# Reshaping a nanobody against a Streptomyces HNH nuclease domain protein

Our target is an HNH nuclease domain-containing protein from Streptomyces: MEREAYTRKEIGERDGWECGHCLTPVPREADPRDPRAPQVDHITAVVQGGADTRDNVTISHRYCNADRWGLGRRCTPAQAGERLARAVVVYEARRGAAR

Our starting binder is a nanobody: QVQLVESGGGLVQAGDSLRLSCAASGRIPSSAIMGWFRQALGKEREFVAVIKWLDDSTYYTDSVKGRFTISRDNAKNTVYLQMNSLKPEDTAVYYCARWPPAAGNDYSNPDNVGYWGQGTQVTVSS

Co-folded model of the target and the binder:
Amino acid sequence: MEREAYTRKEIGERDGWECGHCLTPVPREADPRDPRAPQVDHITAVVQGGADTRDNVTISHRYCNADRWGLGRRCTPAQAGERLARAVVVYEARRGAAR
Amino acid sequence: QVQLVESGGGLVQAGDSLRLSCAASGRIPSSAIMGWFRQALGKEREFVAVIKWLDDSTYYTDSVKGRFTISRDNAKNTVYLQMNSLKPEDTAVYYCARWPPAAGNDYSNPDNVGYWGQGTQVTVSS
Repeated sequence: MEREAYTRKEIGERDGWECGHCLTPVPREADPRDPRAPQVDHITAVVQGGADTRDNVTISHRYCNADRWGLGRRCTPAQAGERLARAVVVYEARRGAAR
Repeated sequence: QVQLVESGGGLVQAGDSLRLSCAASGRIPSSAIMGWFRQALGKEREFVAVIKWLDDSTYYTDSVKGRFTISRDNAKNTVYLQMNSLKPEDTAVYYCARWPPAAGNDYSNPDNVGYWGQGTQVTVSS
């Protein structure tokens, strides 16, 4: 199994900064707690035999990456986008209240 | 990218050729996965073809192999479906599709598609 070196910036530029789960925009920078925060995600998890290579990674939202693993079942792109949007509403409300 | 617009459909006779185009309203990233489904009256949407932008690899449903060719033009943000030797059973609404990378290789399930076009009608008379 071959391992490749890559950076988040490289993968983001390749993917047009669109989430590999929901196809909505991923900001290049975000508060670490923001559900939209950029991450590099494995399409097939390494623990499931996925390679650590460019063809097995995608740019993604922090929430979309975590939500996929937390559910234990497949989520359509539209469902992923809807769940992200709800998470963003909660995040924004909490941020506004903390002011 | 939120909008895909198909064109090139029409009424043709069996044995004719037709080329469909799908233009994206925005920039297509180099990792894009795009292709075509079709839906005949009274049937479910059926996968036709896919092209991966990164390496130009292509995959086709068995019923169109050797007759249909998928291609792309990076400069025009456009995917094409060249349909040769058309048959009446090719009659359908053809939909452009864009998959997210997380779909993996499961192209045939329409639930894995992220963006759809509005569709263009192709009618093949005998």

The site combines target loops with nearby helix and strand residues. In the nanobody's CDR1 loop, Pro29, Ser30 and Ser31 meet target Arg14, Asp15 and Gly16. Its CDR3 loop covers target Glu18, Gly20, His21 and Leu23, and reaches Thr58, Thr76 and Pro77. Numbering runs sequentially along each chain and follows no antibody scheme.

However believable they look, all structures and outcomes here are computed, not measured. Each variant builds on the current lead, the best design so far.

## P100N/P101G/A102G

With P100N/P101G/A102G, predicted binding is greatly reduced. Originally, binder Pro100 rests against target His21, Leu23 and Pro77, binder Pro101 against target Gly20 and Thr58, and binder Ala102 pairs backbones with target Gly20. The variant cannot be placed reliably. Trading rigid prolines for flexible residues may loosen the loop, though we cannot separate the mutations.

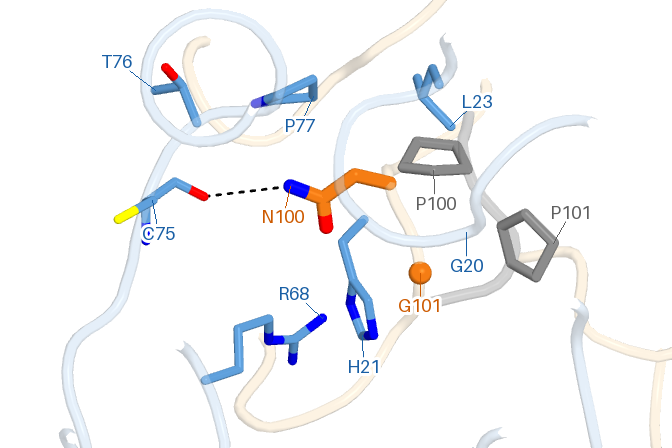
P100N and P101G near target Gly20, His21, Leu23 and Pro77, with old side chains gray, new ones orange and target residues blue. Throughout, dashed lines are the polar contacts of just the one model drawn; the text goes by what most predictions agree on, which may be fewer bonds.

## R98Y/D106V

R98Y/D106V is expected to be a weaker binder. Binder Arg98 forms a salt bridge with target Glu18 and touches Leu23; neutral tyrosine keeps only the leucine contact. Binder position 106 has no lasting contact either way, while Ser31 loses its hydrogen bonds to target Arg14. The missing charge pair is a likely cause.

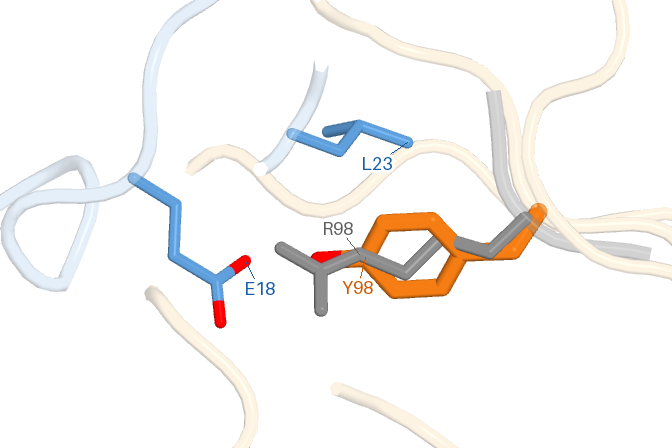
R98Y beside target Glu18 and Leu23.

## G104S/N112R

G104S/N112R leaves predicted binding essentially unchanged. Before and after, binder position 104 only grazes target Ile43, and 112 only grazes target Pro77. Neither new polar side chain finds a partner, and we keep the starting design.

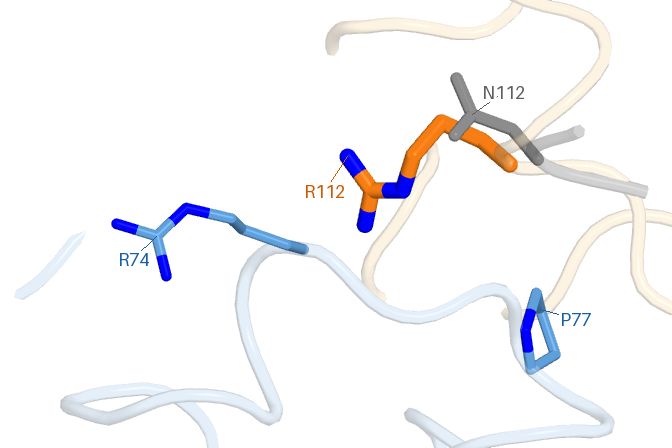
N112R with target Arg74 and Pro77.

## S31H

For S31H, the calculation shows no clear preference. Binder Ser31 hydrogen-bonds to target Asp15 and the Arg14 backbone. Histidine instead lies against target Asp15 and Glu18, hydrogen-bonding to Glu18 and Thr58. One polar network seems to compensate for the other, and the mutation is not kept.

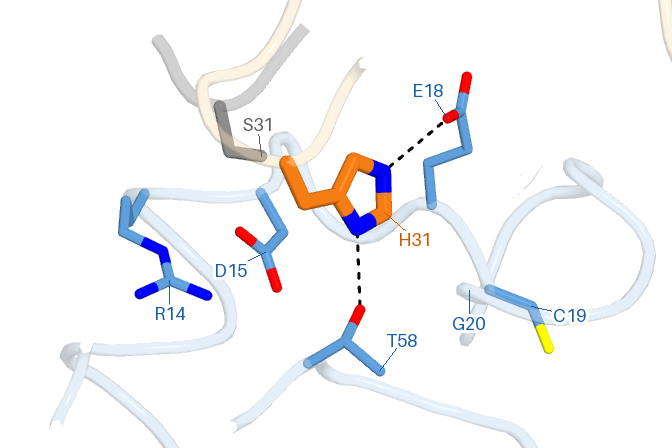
S31H among target Arg14, Asp15, Glu18 and Thr58.

## D106N

After D106N, predicted binding is about the same. Neither aspartate nor its neutral amide engages the target steadily, so this charge appears dispensable. Binder Ser31 loses its bonds to the target Arg14 backbone without evident cost.

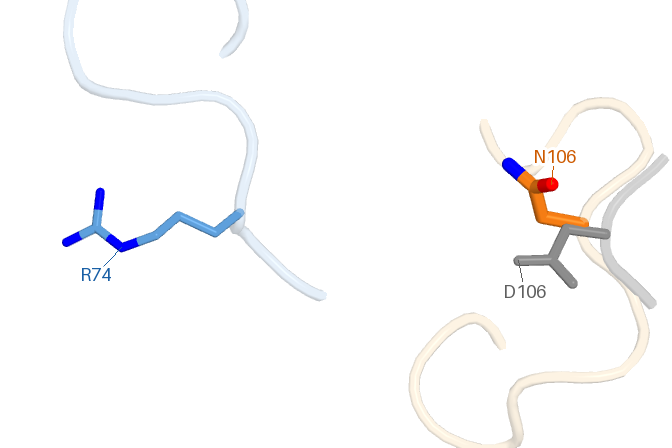
D106N, with target Arg74 drawn.

## D106E

D106E is expected to bind about as well as the current lead. The longer acid still makes no lasting target contact, and binder Ser31 gives up some hydrogen bonding to target Arg14. Asp106 stays in the binder.

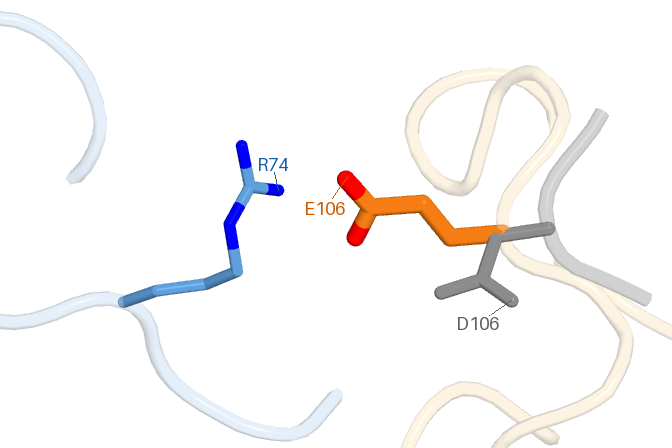
D106E, shown with target Arg74.

## P29R/S31W

P29R/S31W is strongly disfavored by the calculation. In the current lead, binder Pro29 sits against target Asp15 and Gly16, while binder Ser31 bonds to target Arg14 and Asp15. No trustworthy arrangement emerges for the variant. These bulky replacements may together crowd a close-fitting loop.

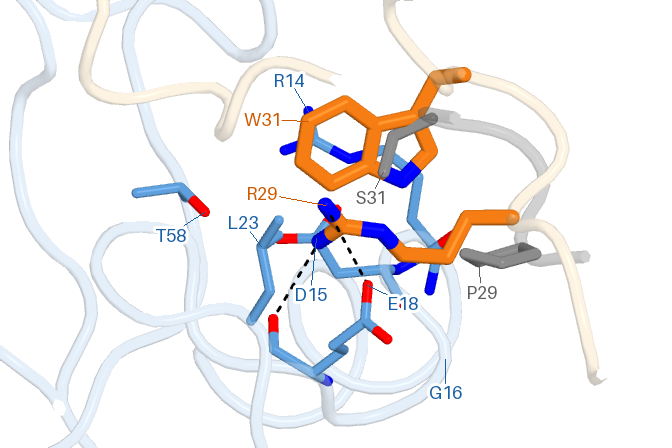
P29R and S31W near target Arg14, Asp15, Gly16 and Glu18.

## P29K/D111H

P29K/D111H reduces predicted binding. Lysine retains the proline's contacts with target Asp15 and Gly16, but binder Ser31 lets go of target Arg14. Binder His111 also only brushes target Thr76, where aspartate packs. A looser CDR1, the diminished threonine contact or both could be responsible.

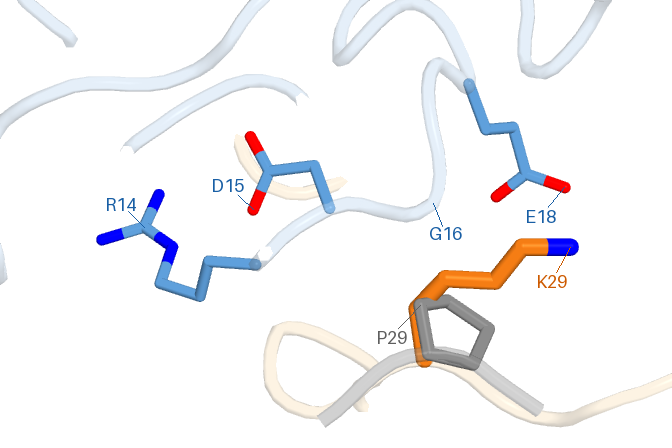
P29K alongside target Arg14, Asp15, Gly16 and Glu18.

## R98L/W99S/N112D

R98L/W99S/N112D is expected to be a much weaker binder. Its placement is uncertain, but leucine cannot reproduce binder Arg98's salt bridge to target Glu18. Binder Trp99 and Asn112 hardly meet the target, although the tryptophan might support the loop's own shape. The starting design remains the current lead.

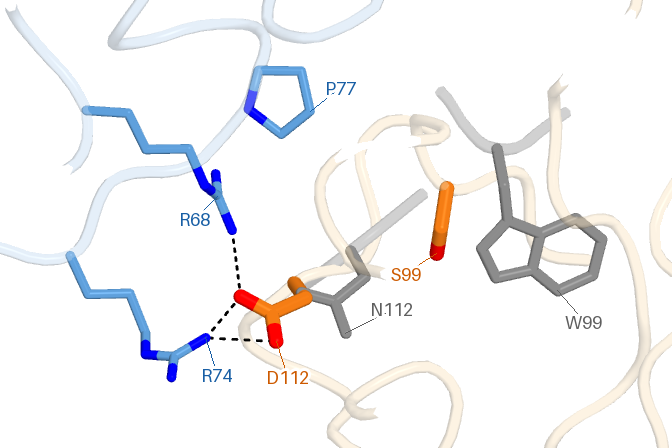
N112D and W99S with target Arg68, Arg74 and Pro77.

## Y115R

With Y115R, predicted binding is improved. Binder Tyr115 leans on target Leu23 and hydrogen-bonds to its backbone; arginine keeps the bond without the packing. These contacts alone do not explain the gain, though attraction to nearby target Glu18 is plausible. This variant becomes the current lead.

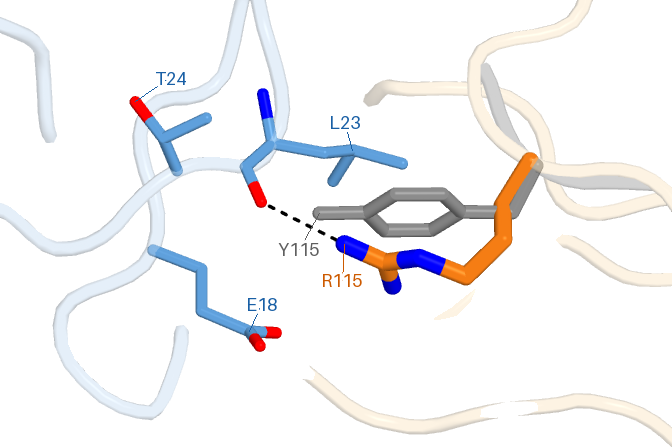
Y115R near target Glu18, Leu23 and Thr24.

## P29L/S30R/N112Q

P29L/S30R/N112Q is disfavored by the calculation. Binder Leu29 keeps target Asp15 and adds Glu18, and binder Gln112 gains a hydrogen bond to the target Arg74 backbone. But where binder Ser30 bonds to the backbone of target Arg14, Arg30 merely lies against that residue. Losing those bonds while bringing positive charges together may outweigh the additions.

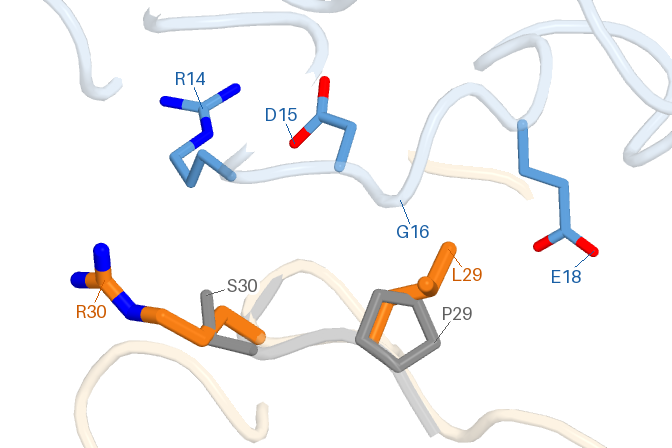
P29L and S30R facing target Arg14, Asp15, Gly16 and Glu18.

## N105P

N105P makes no appreciable difference to predicted binding. Neither residue holds on to the target. Nearby, binder Pro100 gains contact with target Gly20 as binder Pro101 loses target Thr58. The loop seems to tolerate proline here, but the current lead stands.

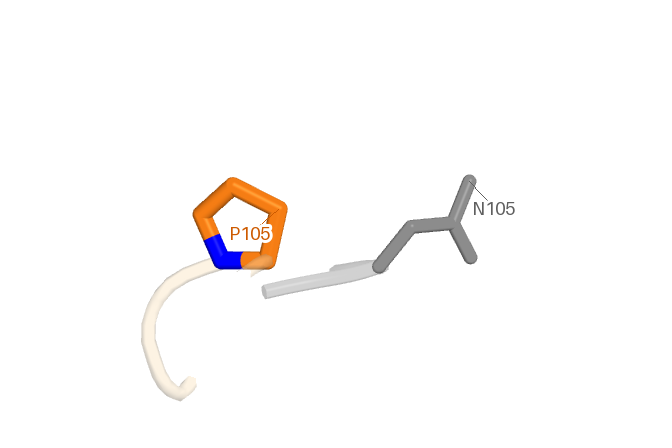
N105P, with no target residue close enough to draw.

## R98K/P100L/P101I

For R98K/P100L/P101I, predicted binding is sharply reduced. The current lead uses these positions to pair with target Glu18 and cover the surface around Gly20, His21 and Leu23. The variant finds no dependable fit. Preserving positive charge and hydrophobicity is apparently insufficient, perhaps because side-chain shape and loop rigidity also matter.

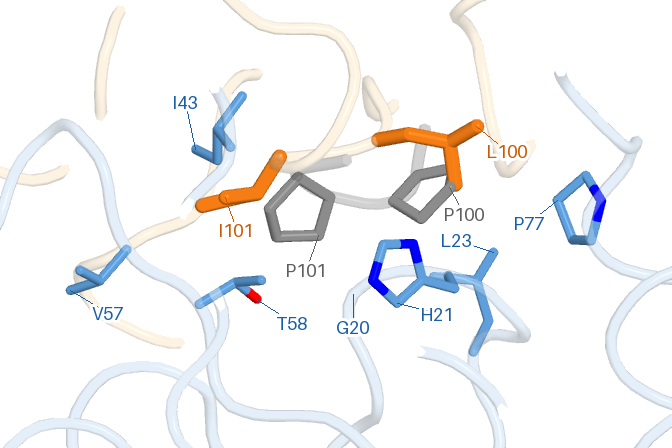
P100L and P101I near target Gly20, His21, Leu23, Thr58 and Pro77.

## M34L/P101R

M34L/P101R is expected to be a stronger binder. Binder Pro101 touches target Gly20 and Thr58. Arginine keeps Thr58, pairs backbones with Gly20, and extends over target Ile43 to hydrogen-bond with the backbones of Asp55 and Val57. Its long chain and donor-rich tip suit backbone carbonyls, apparently offsetting the like charge of target Arg14 nearby.

Binder Leu54 also comes against target Arg14. Binder position 34 stays off the interface, so arginine is the likelier contributor, though it is not tested alone. Both mutations enter the current lead.

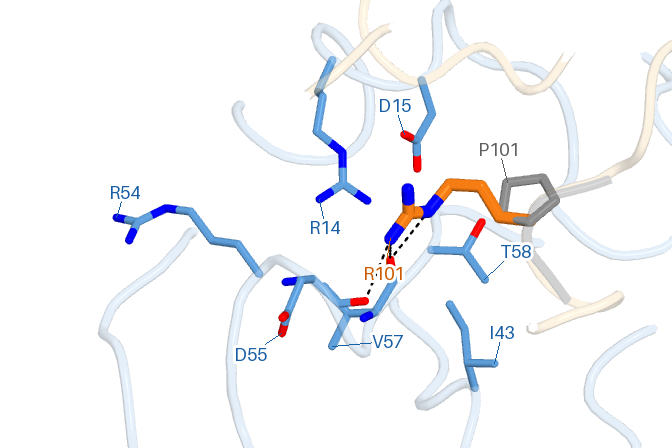
P101R among target Arg14, Ile43, Asp55, Val57 and Thr58.

## W53F/L54M/N105P

W53F/L54M/N105P is favored by the calculation. Binder Met54 rests on target Arg14 as leucine does, and binder positions 53 and 105 remain without lasting contacts. The differences appear elsewhere: binder Arg101 now packs against target Arg14 and bonds to the target Arg54 backbone, while binder Ala102 exchanges target His21 for Ile43. The loops may settle more snugly, but we cannot credit any single mutation. All three are carried forward.

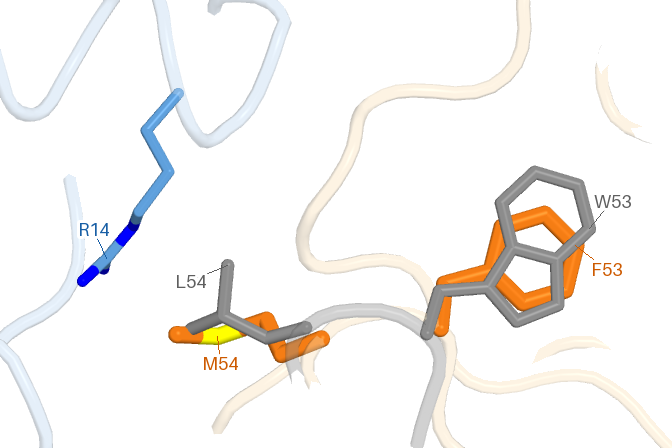
L54M and W53F with target Arg14.

## R98H/G114R/R115Y

With R98H/G114R/R115Y, predicted binding is reduced. In the current lead, binder Arg98 and Arg115 now both form salt bridges with target Glu18. Histidine and tyrosine preserve contact with target Leu23 but lose those bridges. Binder Arg114 goes well beyond glycine's faint contacts, bonding to the target Cys22 backbone and lying along Cys22, Leu23, Pro77 and Ala78. That extra surface seemingly cannot repay the lost charge pairing.

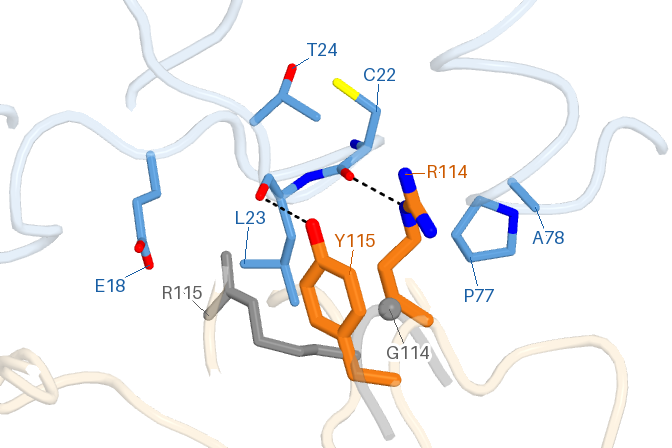
G114R and R115Y near target Glu18, Cys22, Leu23, Pro77 and Ala78.

## V113M

V113M is expected to be a far weaker binder. Valine and methionine both only skim target Pro77, so direct contacts do not explain the drop. Elsewhere, binder Pro29, Arg98 and Pro100 lose their packing against target Gly16, Leu23 and Gly20, respectively. Compact, branched valine may help position CDR3, and it stays.

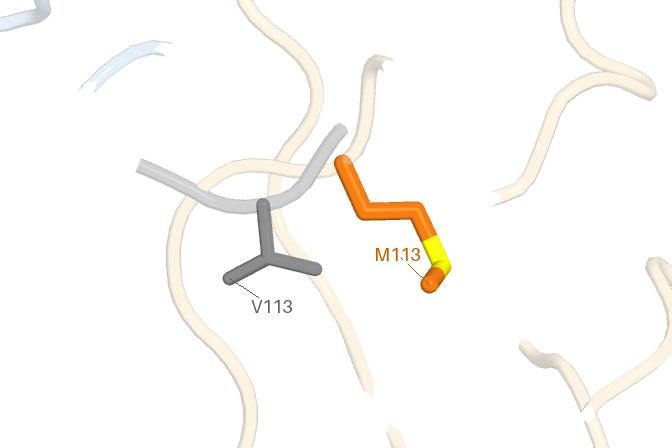
V113M, with no target residue near enough to show.

## The resulting design and what the predictions favor

The best design overall carries M34L/W53F/L54M/P101R/N105P/Y115R. Its interface is modelled with confidence, and its predicted binding is greatly improved over the start.

Its sequence is: QVQLVESGGGLVQAGDSLRLSCAASGRIPSSAILGWFRQALGKEREFVAVIKFMDDSTYYTDSVKGRFTISRDNAKNTVYLQMNSLKPEDTAVYYCARWPRAAGPDYSNPDNVGRWGQGTQVTVSS

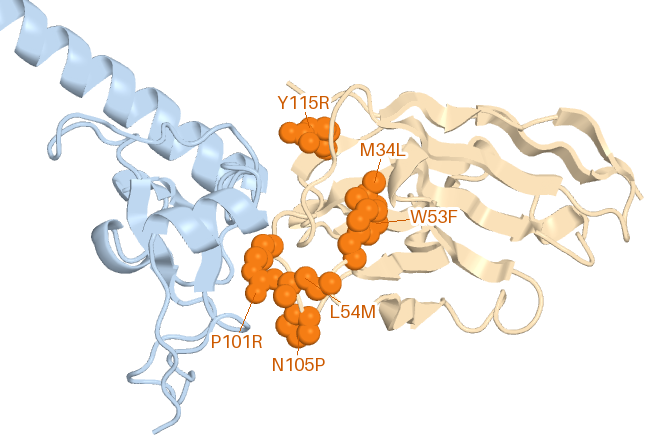
The whole final complex, with the target pale blue, the binder pale orange and side chains that differ from the start as orange spheres.

What does this target want? The predictions favor arginines at binder positions 98 and 115, pairing with target Glu18 while resting on Leu23. They favor binder Pro100 against target Gly20, His21, Leu23 and Pro77, with binder Ala102 holding the Gly20 backbone. Between them, binder Arg101 supplies the reach and hydrogen-bond donors for the backbones of target Arg54, Asp55 and Val57. Around target Arg14 to Gly16, the favored binder offers compact Pro29, flexible Met54 and a polar residue at 31, where serine and histidine fare alike.

The calculations argue against giving up the salt bridges to target Glu18 or replacing binder Val113 with methionine. Variants that put several bulky residues into CDR1 or replace Pro100 along with its neighbors are also disfavored. Swapping polar residues at binder positions 104, 106 and 112 brings no predicted gain on its own.